Substitutions in a minibinder against a Flavobacteriales nuclear pore complex subunit

The target was a protein annotated as a nuclear pore complex subunit from Flavobacteriales, possibly a single domain of it.

Target sequence: MQKLFIQGSKITPEISGDPESGQIQIIGRSIPENATGFYKPLLDWINSYKKEPNSKTQLSFHLDYLNSISQKIIYDILEQMVEVNSKSELIVLWKYDEDDEEILDEGKVFKSRFDLDFQLVEVPDN

Starting binder sequence: EEEEEDEEIKELLKFIFDILIKIEERMDSIGPDEDGKPEYEFMEKILEMLIEIVEEILKEEGSDTSYSKFILELIKRLYRRVRKRLRIIRAQ

Predicted starting complex, target first:
């Protein structure tokens, strides 16, 4: 299974997935003009990955903004990751910058909806 | 029978989500030079109605449903943003 990399932009996050390390990262800002098209490669990649996931998987989000359709797609991603959690260890990290109450609150919504090891991680400003 | 009702609820939630997306897109496109007050007031009323509808769906489902609650939280988040913007506009 191949590694996934999608380069970020001002309105789309950088996405990486490494099946050998079990690391999946989504970093940046999510206001895509075509959210379904942008995220399709990630959803297809996860659909393949979940069949034989790494023994330990870490899915991390570090977003400074996301719109409602991006939130729904993240919900869909997390639904797929429930299958990974049934087969191996999964940790979800929801990273938020210090004092970013909006991103923290969004993470709390996701944490409350899924029975996953979902950790809200404050990233301090220096 | 129950399957048909669940499909009707799923379609209603999809319709509500599409409305939410249109409101968010319009809100994001209102420029600083535009008088957005009537539009924000209209958005406020629509979002209040959507909250009431989804809260009623939650009462009727009678179980812990993640998706309906998730949609409600999305609507409430946008509602809070609209009300915050209205408070700023009204203070001017």
């Amino acid at each position: 299974m191949q590694k996934l990399f999608i380069q970020g932009s001002k309105i789309t996050p950088e996405i990486s997935g490494d099946p050998e390390s079990g690391q999946i990262q989504i970093i940046g800002r999510s206001i895509p003009e075509n959210a379904t098209g942008f995220y399709k490669p990630l959803l297809d990649w996860i659909n393949s990955y979940k069949k034989e996931p790494n023994s330990k998987t870490q899915l991390s989000f570090h977003l400074d903004y996301l719109n409602s359709i991006s939130q729904k797609i993240i919900y869909d991603i997390l639904e797929q990751m429930v299958e990974v959690n049934s087969k191996s260890e999964l940790i979800v990290l929801w990273k938020y910058d210090e004092d970013d109450e909006e991103i923290l609150d969004e993470g709390k919504v996701f944490k409350s909806r899924f029975d996953l090891d979902f950790q809200l991680v404050e990233v301090p400003d220096n | 029978e129950e399957e048909e009702e669940d499909e009707e609820i799923k379609e209603l939630l999809k319709f509500i989500f599409d409305i939410l997306i249109k409101i968010e897109e319009r809100m994001d496109s209102i420029g600083p030079d535009e008088d957005g007050k009537p539009e924000y007031e209209f958005m406020e009323k629509i979002l209040e109605m959507l909250i009431e509808i989804v809260e009623e769906i939650l009462k009727e489902e009678g179980s812990d449903t993640s998706y309906s609650k998730f949609i409600l939280e999305l609507i409430k988040r946008l509602y809070r943003r609209v009300r915050k913007r209205l408070r700023i506009i009204r203070a001017q």

All structures and outcomes were predicted rather than measured, and real binding may differ.

The candidate carrying Glu24Asp + Ser66Asn + Lys69Asn fell far below its parent, the starting binder, in predicted binding. In the parent, Glu24 hydrogen-bonded to target Ser68, Ser66 bonded to the backbone of target Arg113, and Lys69 lay against that arginine. The candidate could not be placed reliably, leaving the cause unresolved.

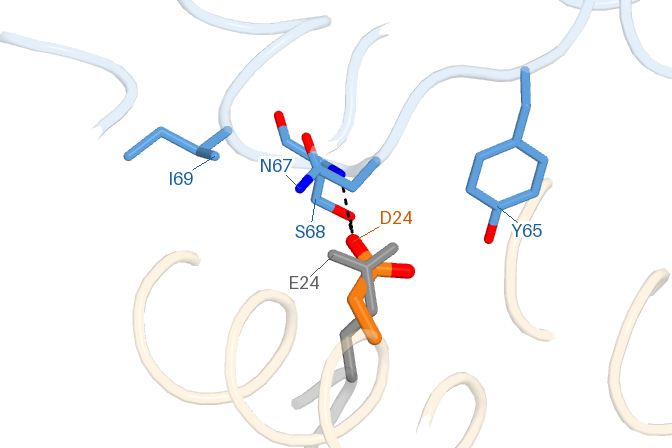
Binder Glu24Asp beside target Asn67 and Ser68, with the old side chain gray, the new one orange and target residues blue. Throughout, dashed lines are the polar contacts of just the one model drawn; the text follows the consensus of the predictions, so the two can differ.

Once Glu73Pro + Arg81Gln was introduced, predicted binding became far weaker. Binder Glu73 had rested on target Val109, while Arg81 only grazed target Tyr65. No dependable complex emerged, plausibly because proline disrupted the binder's third helix, which supplied most of the interface.

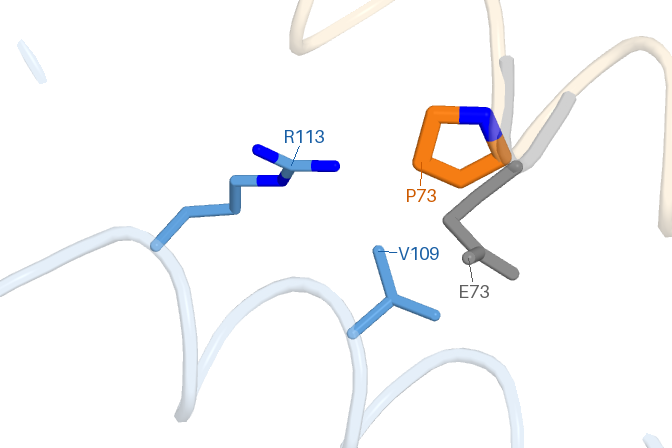
Binder Glu73Pro with target Val109 and Arg113.

With Ser66Asn + Arg77Leu, the complex was expected to form more readily, and this candidate became the parent. Binder Asn66 kept the bond to the Arg113 backbone and added hydrogen bonds to target Tyr75 and Arg113. Leu77 gave up salt bridges to target Glu102 and Glu106 but packed against Asp105, Glu106 and Val109, while binder Arg81 took over the pairing with Glu102. Leucine may have suited the valine and the carbon stems of those acids, although neither substitution was tested alone.

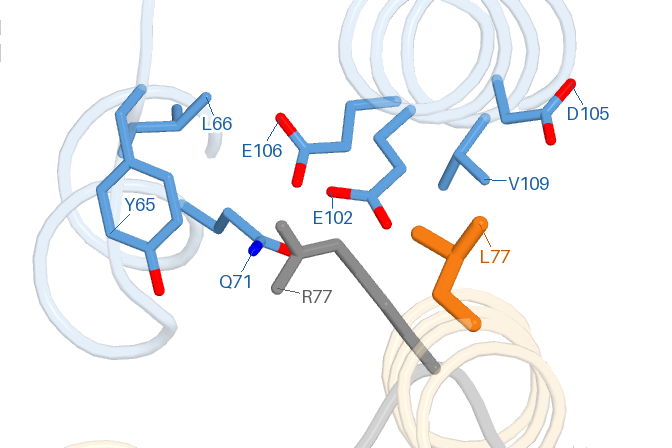
Binder Arg77Leu among target Glu102, Asp105, Glu106 and Val109.

When Phe70Met + Glu73Gln was made, the binder was predicted to bind far worse. Its Phe70 ring had sat among target Gln71, Lys72, Tyr75, Val109, Phe110 and Arg113. The binder now lay differently, with Met70 on target Ile31 and Tyr65, and Gln73 on target Tyr65 and Glu102, suggesting that it had lost an anchor.

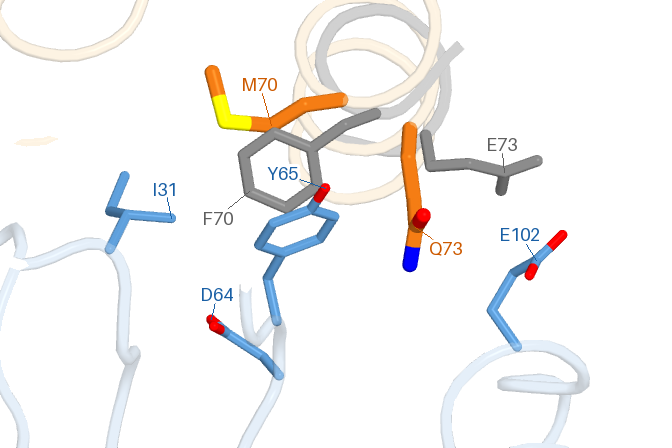
Binder Phe70Met + Glu73Gln near target Ile31, Tyr65 and Glu102, with the parent superposed on the new pose.

The binder carrying Glu24Asp + Lys69Tyr underperformed the parent in modelled binding. Asp24 kept the contacts with target Asn67 and Ser68, and Tyr69 lay on target Arg113 without lysine's like charge. Binder Tyr67 lost its backbone hydrogen bond to target Tyr75, but Arg81 gained a bond to target Tyr65, so the contacts did not clearly explain the decline.

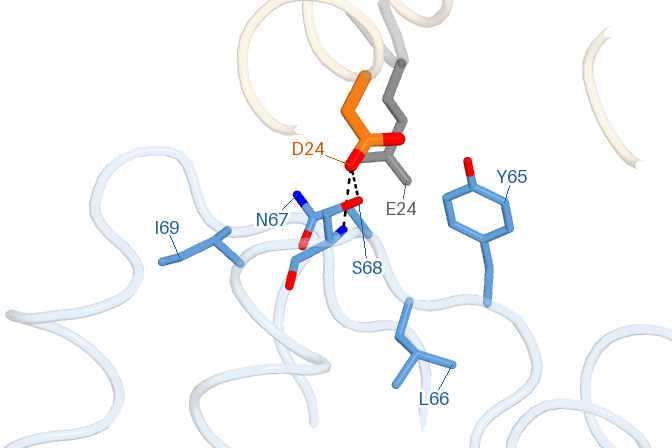
Binder Glu24Asp with target Tyr65, Asn67 and Ser68.

Introducing Leu74Met + Arg80Lys gave a tighter predicted binder, and both substitutions were carried forward. Met74 kept leucine's contact with target Gln71 and also reached Val109, perhaps through its longer, more flexible chain. Lys80 preserved the salt bridge to target Asp105, while binder Arg81 lost its bridge to target Glu102. Either substitution could have supplied the gain.

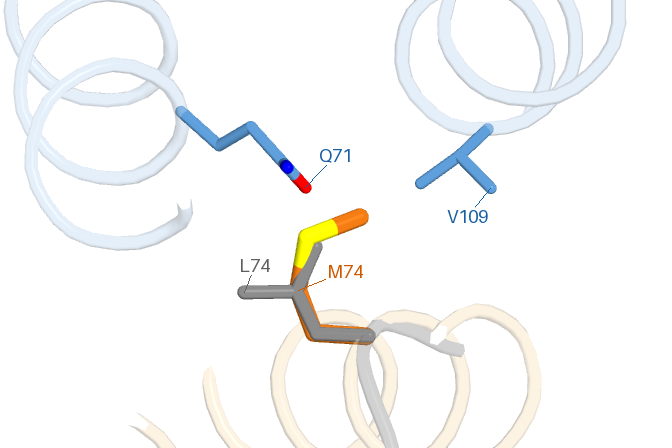
Binder Leu74Met with target Gln71 and Val109.

After Glu73Leu + Leu77Tyr, the complex was expected to form far less readily. In this parent, Glu73 formed a salt bridge with target Arg113 and a hydrogen bond with Ser112, and leucine could provide neither. Tyrosine may also have been too bulky for the space beside target Asp105, Glu106 and Val109, but there was no trustworthy structure to confirm this.

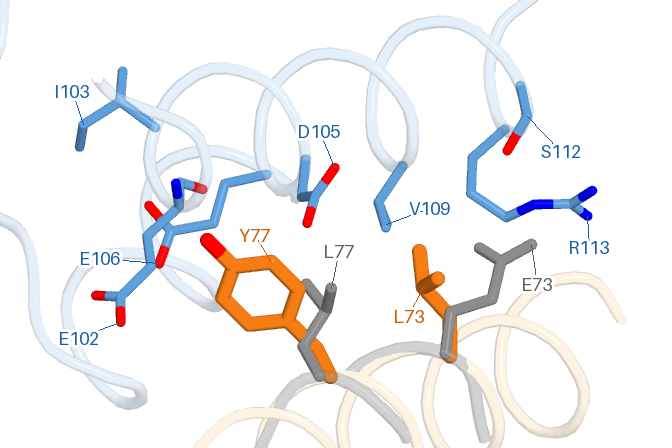
Binder Glu73Leu + Leu77Tyr, superposed on the parent's pose, near target Glu106, Val109 and Arg113.

With Phe17Ile + Glu73Asp + Arg81Gln, the binder was predicted to bind about equally well, and the parent was retained. Ile17 touched target Lys72 but lost phenylalanine's contacts with Ser68 and Ile69, and Gln81 lacked arginine's hydrogen bond to target Tyr65. Asp73 lost the bond to target Ser112 yet kept the Arg113 salt bridge, suggesting that charge mattered more there than length.

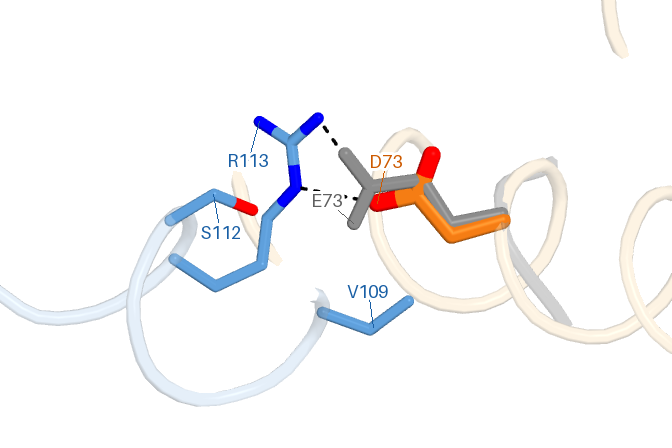
Binder Glu73Asp with target Val109, Ser112 and Arg113.

The candidate bearing Glu24Ile + Glu73Gln trailed the parent badly in predicted binding, and its position on the target was uncertain. Isoleucine could not reproduce the side-chain hydrogen bonds to target Ser68, and neutral glutamine could not form the salt bridge to target Arg113. Either loss may have been responsible.

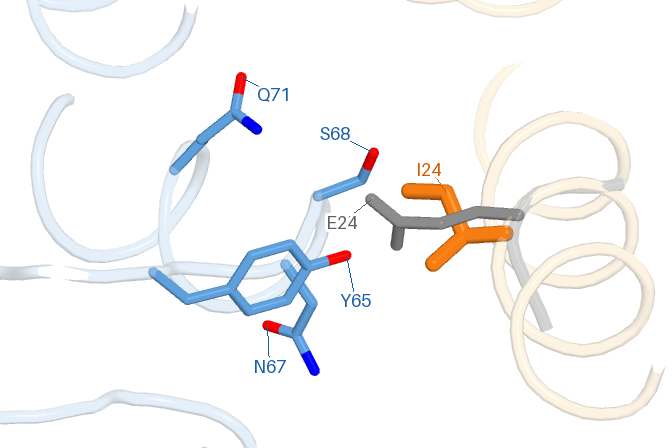
Binder Glu24Ile, superposed on the parent's pose, near target Asn67 and Ser68.

Once Ile21Lys + Glu73Val was introduced, the modelled binder became much weaker. Ile21 had only brushed target Ile69, and Lys21 made similarly faint contact with target Glu33. Val73 stayed on target Val109 but lost Ser112 and Arg113, again pointing to the value of an acid there. Binder Phe70 and Leu77 also lost contact with target Lys72 and Asp105, respectively.

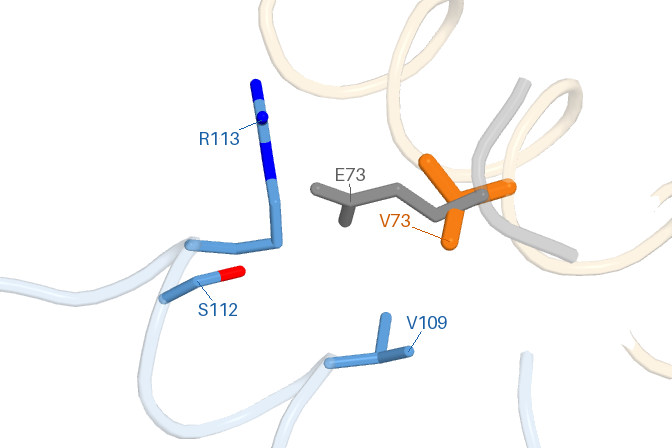
Binder Glu73Val with target Val109, Ser112 and Arg113.

With Glu24Asp + Lys69Tyr + Arg81Gln, the complex was predicted to form much less readily. Asp24 kept its hydrogen bonds to target Ser68 but no longer lay against Asn67, and Tyr69 stayed on target Arg113. Gln81 lost the bond to target Tyr65 and scarcely reached Glu102. These modest changes did not account for so large a drop.

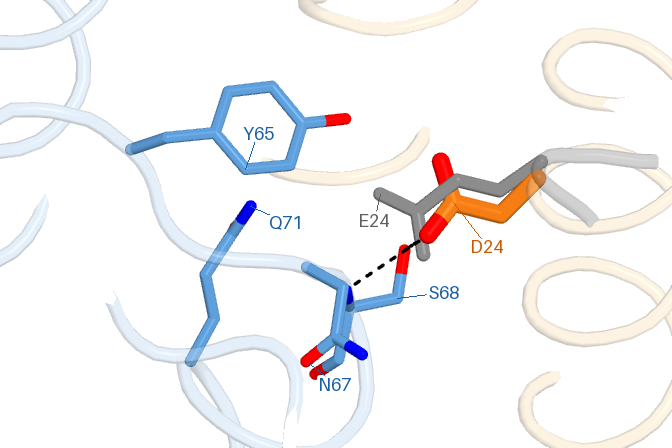
Binder Glu24Asp with target Asn67, Ser68 and Gln71.

When Phe17Ala + Phe70Ala + Arg81Leu was made, the binder was expected to bind far worse, and no convincing complex was found. The alanines removed both phenylalanine rings that had touched target Lys72, and Leu81 could not hydrogen-bond to target Tyr65. Since binder positions 17 and 81 had tolerated other changes, losing Phe70 was the likeliest cause.

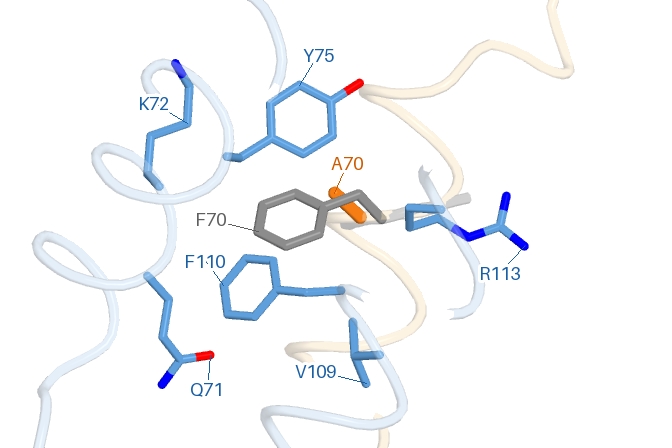
Binder Phe70Ala, superposed on the parent's pose, among target Lys72, Tyr75, Val109 and Phe110.

The binder carrying Glu24Val + Lys69Arg greatly underperformed the parent in computed binding and had no well-defined placement. Valine removed the carboxylate that bonded to target Ser68, while Arg69 kept a positive charge beside target Arg113. The lost hydrogen bonds seemed the more probable explanation.

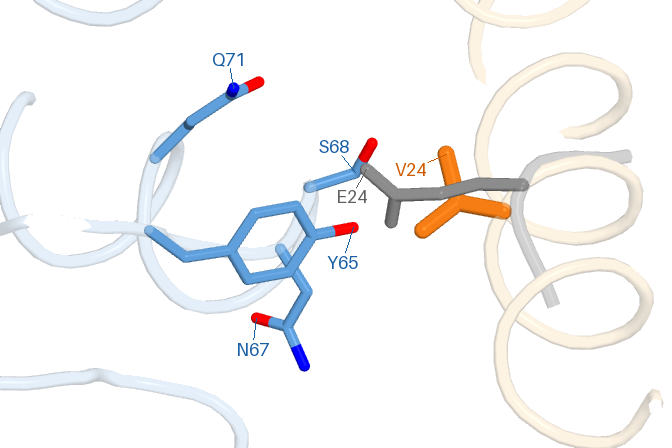
Binder Glu24Val with target Asn67 and Ser68.

Introducing Phe17Ile + Ile21Asn + Glu24Asp tightened predicted binding, and this candidate became the parent. On the binder's first helix, Ile17 lay against target Ile69 and Lys72, and Asp24 preserved the hydrogen bonds to target Ser68. Asn21 replaced a marginal contact with packing on target Ile69 and a hydrogen bond to Asn67, and binder Arg81 regained its salt bridge to target Glu102. Asn21 was a plausible contributor, as the other two substitutions had appeared earlier without a gain, but it was never isolated.

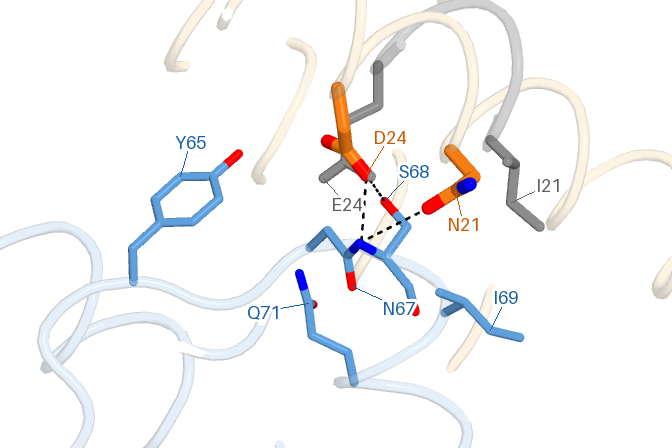
Binder Ile21Asn + Glu24Asp with target Asn67, Ser68 and Ile69.

After Ser63Val + Lys69Tyr, the complex was expected to form about as readily, and neither substitution was kept. Binder position 63, in a loop, made no consistent target contact with either side chain. Tyr69 rested on target Arg113 as lysine had, so relieving the like-charge pairing brought no evident benefit.

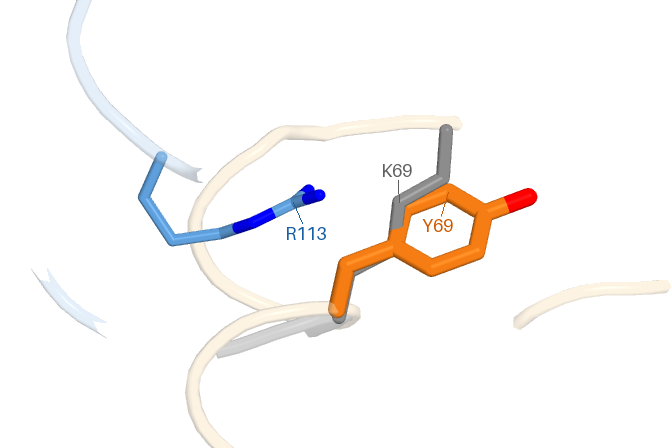
Binder Lys69Tyr with target Arg113.

With Asn66Arg + Leu77Ile, the binder was predicted to bind worse. Arg66 lay across target Tyr75, Arg113 and Phe114 but made none of asparagine's hydrogen bonds. Ile77 lost contact with target Asp105, and binder Glu73 no longer packed against target Arg113. The broader contact at position 66 apparently did not repay these losses.

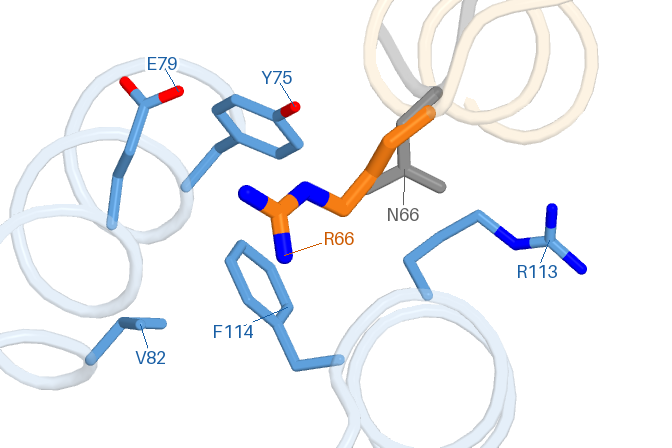
Binder Asn66Arg with target Tyr75, Arg113 and Phe114.

The candidate carrying Asn21Gly + Met74Arg + Leu77Arg fell far short of the parent in predicted binding and could not be positioned with confidence. Glycine removed the side chain that bonded to target Asn67. The arginines put long, charged chains where nonpolar ones had met target Gln71 and Val109, and any of these changes may have contributed.

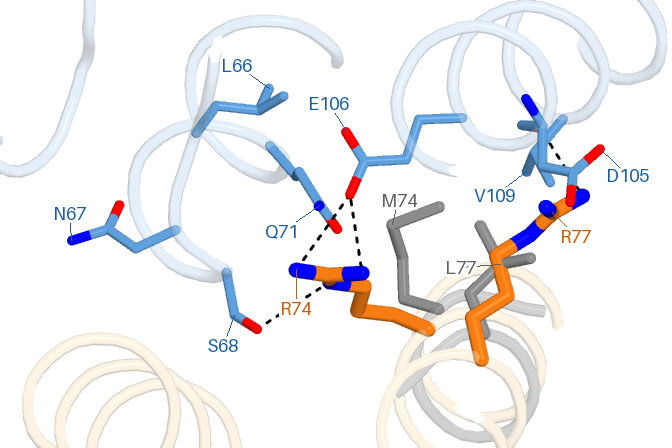
Binder Met74Arg + Leu77Arg near target Gln71, Asp105, Glu106 and Val109.

Once Lys14Asn + Glu73Asp was introduced, predicted binding was neither clearly tighter nor weaker, and the parent stood. Lys14 had made no sustained contact, and Asn14 only skimmed target Lys72. Asp73 again kept the contact with target Val109 and the salt bridge to Arg113, although binder Asn66 lost a hydrogen bond to that arginine.

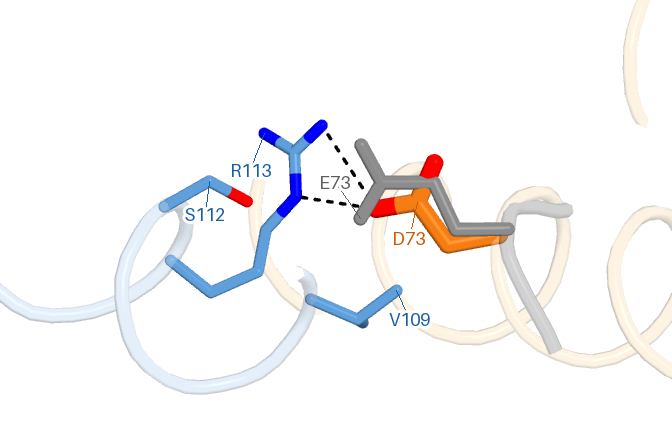
Binder Glu73Asp beside target Val109, Ser112 and Arg113.

With Leu20Ser + Phe70Met, the complex was expected to form far less readily, and its geometry was unresolved. Binder Leu20 had hardly reached target Ser68, whereas Phe70 filled the site around target Tyr75 and Phe110. This suggested again that methionine could not stand in for the ring, although serine may also have destabilized the binder's first helix.

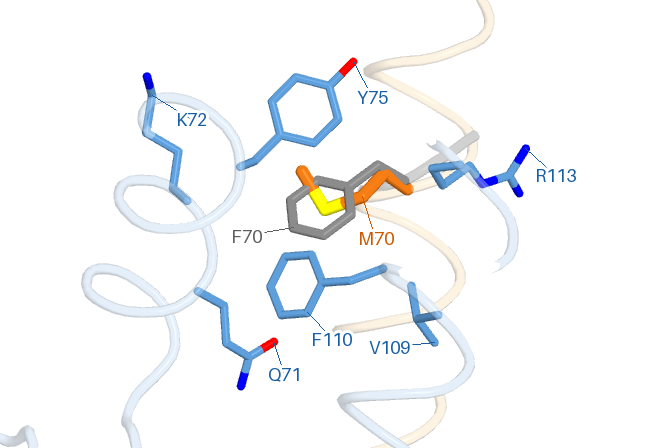
Binder Phe70Met among target Tyr75, Val109, Phe110 and Arg113.

The best design overall carried Phe17Ile + Ile21Asn + Glu24Asp + Ser66Asn + Leu74Met + Arg77Leu + Arg80Lys. It was predicted to bind far better than the starting binder, with a confidently modelled interface.

Final binder sequence: EEEEEDEEIKELLKFIIDILNKIDERMDSIGPDEDGKPEYEFMEKILEMLIEIVEEILKEEGSDTNYSKFILEMIKLLYKRVRKRLRIIRAQ

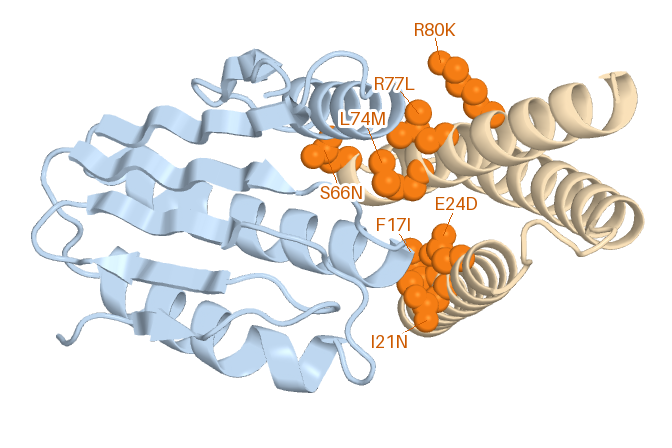
The whole final complex, with the target pale blue, the binder pale orange and side chains differing from the start as orange spheres.

The predictions favored a binder whose third helix set Phe70 among target Tyr75, Val109 and Phe110, with binder Tyr67 alongside on target Lys72 and Tyr75. Around that core, they favored a hydrogen-bonding asparagine at position 66 and either acid at 73, both facing target Arg113. Nonpolar Met74 and Leu77 met target Gln71 and Val109, respectively, while positive Lys80 and Arg81 paired with target Asp105 and Glu102. On the first helix, the preferred pattern was a hydrophobic residue at 17 against target Lys72, asparagine at 21 for target Asn67, and an acid at 24 for target Ser68. Aspartate at 24 accompanied a gain only alongside Ile17 and Asn21.

The predictions disfavored removing the ring at binder position 70, removing the negative charge at 73, or placing a hydrophobic residue at 24. Every candidate that did so fared far worse, although each also carried other substitutions, so these preferences remained inferences from combined changes.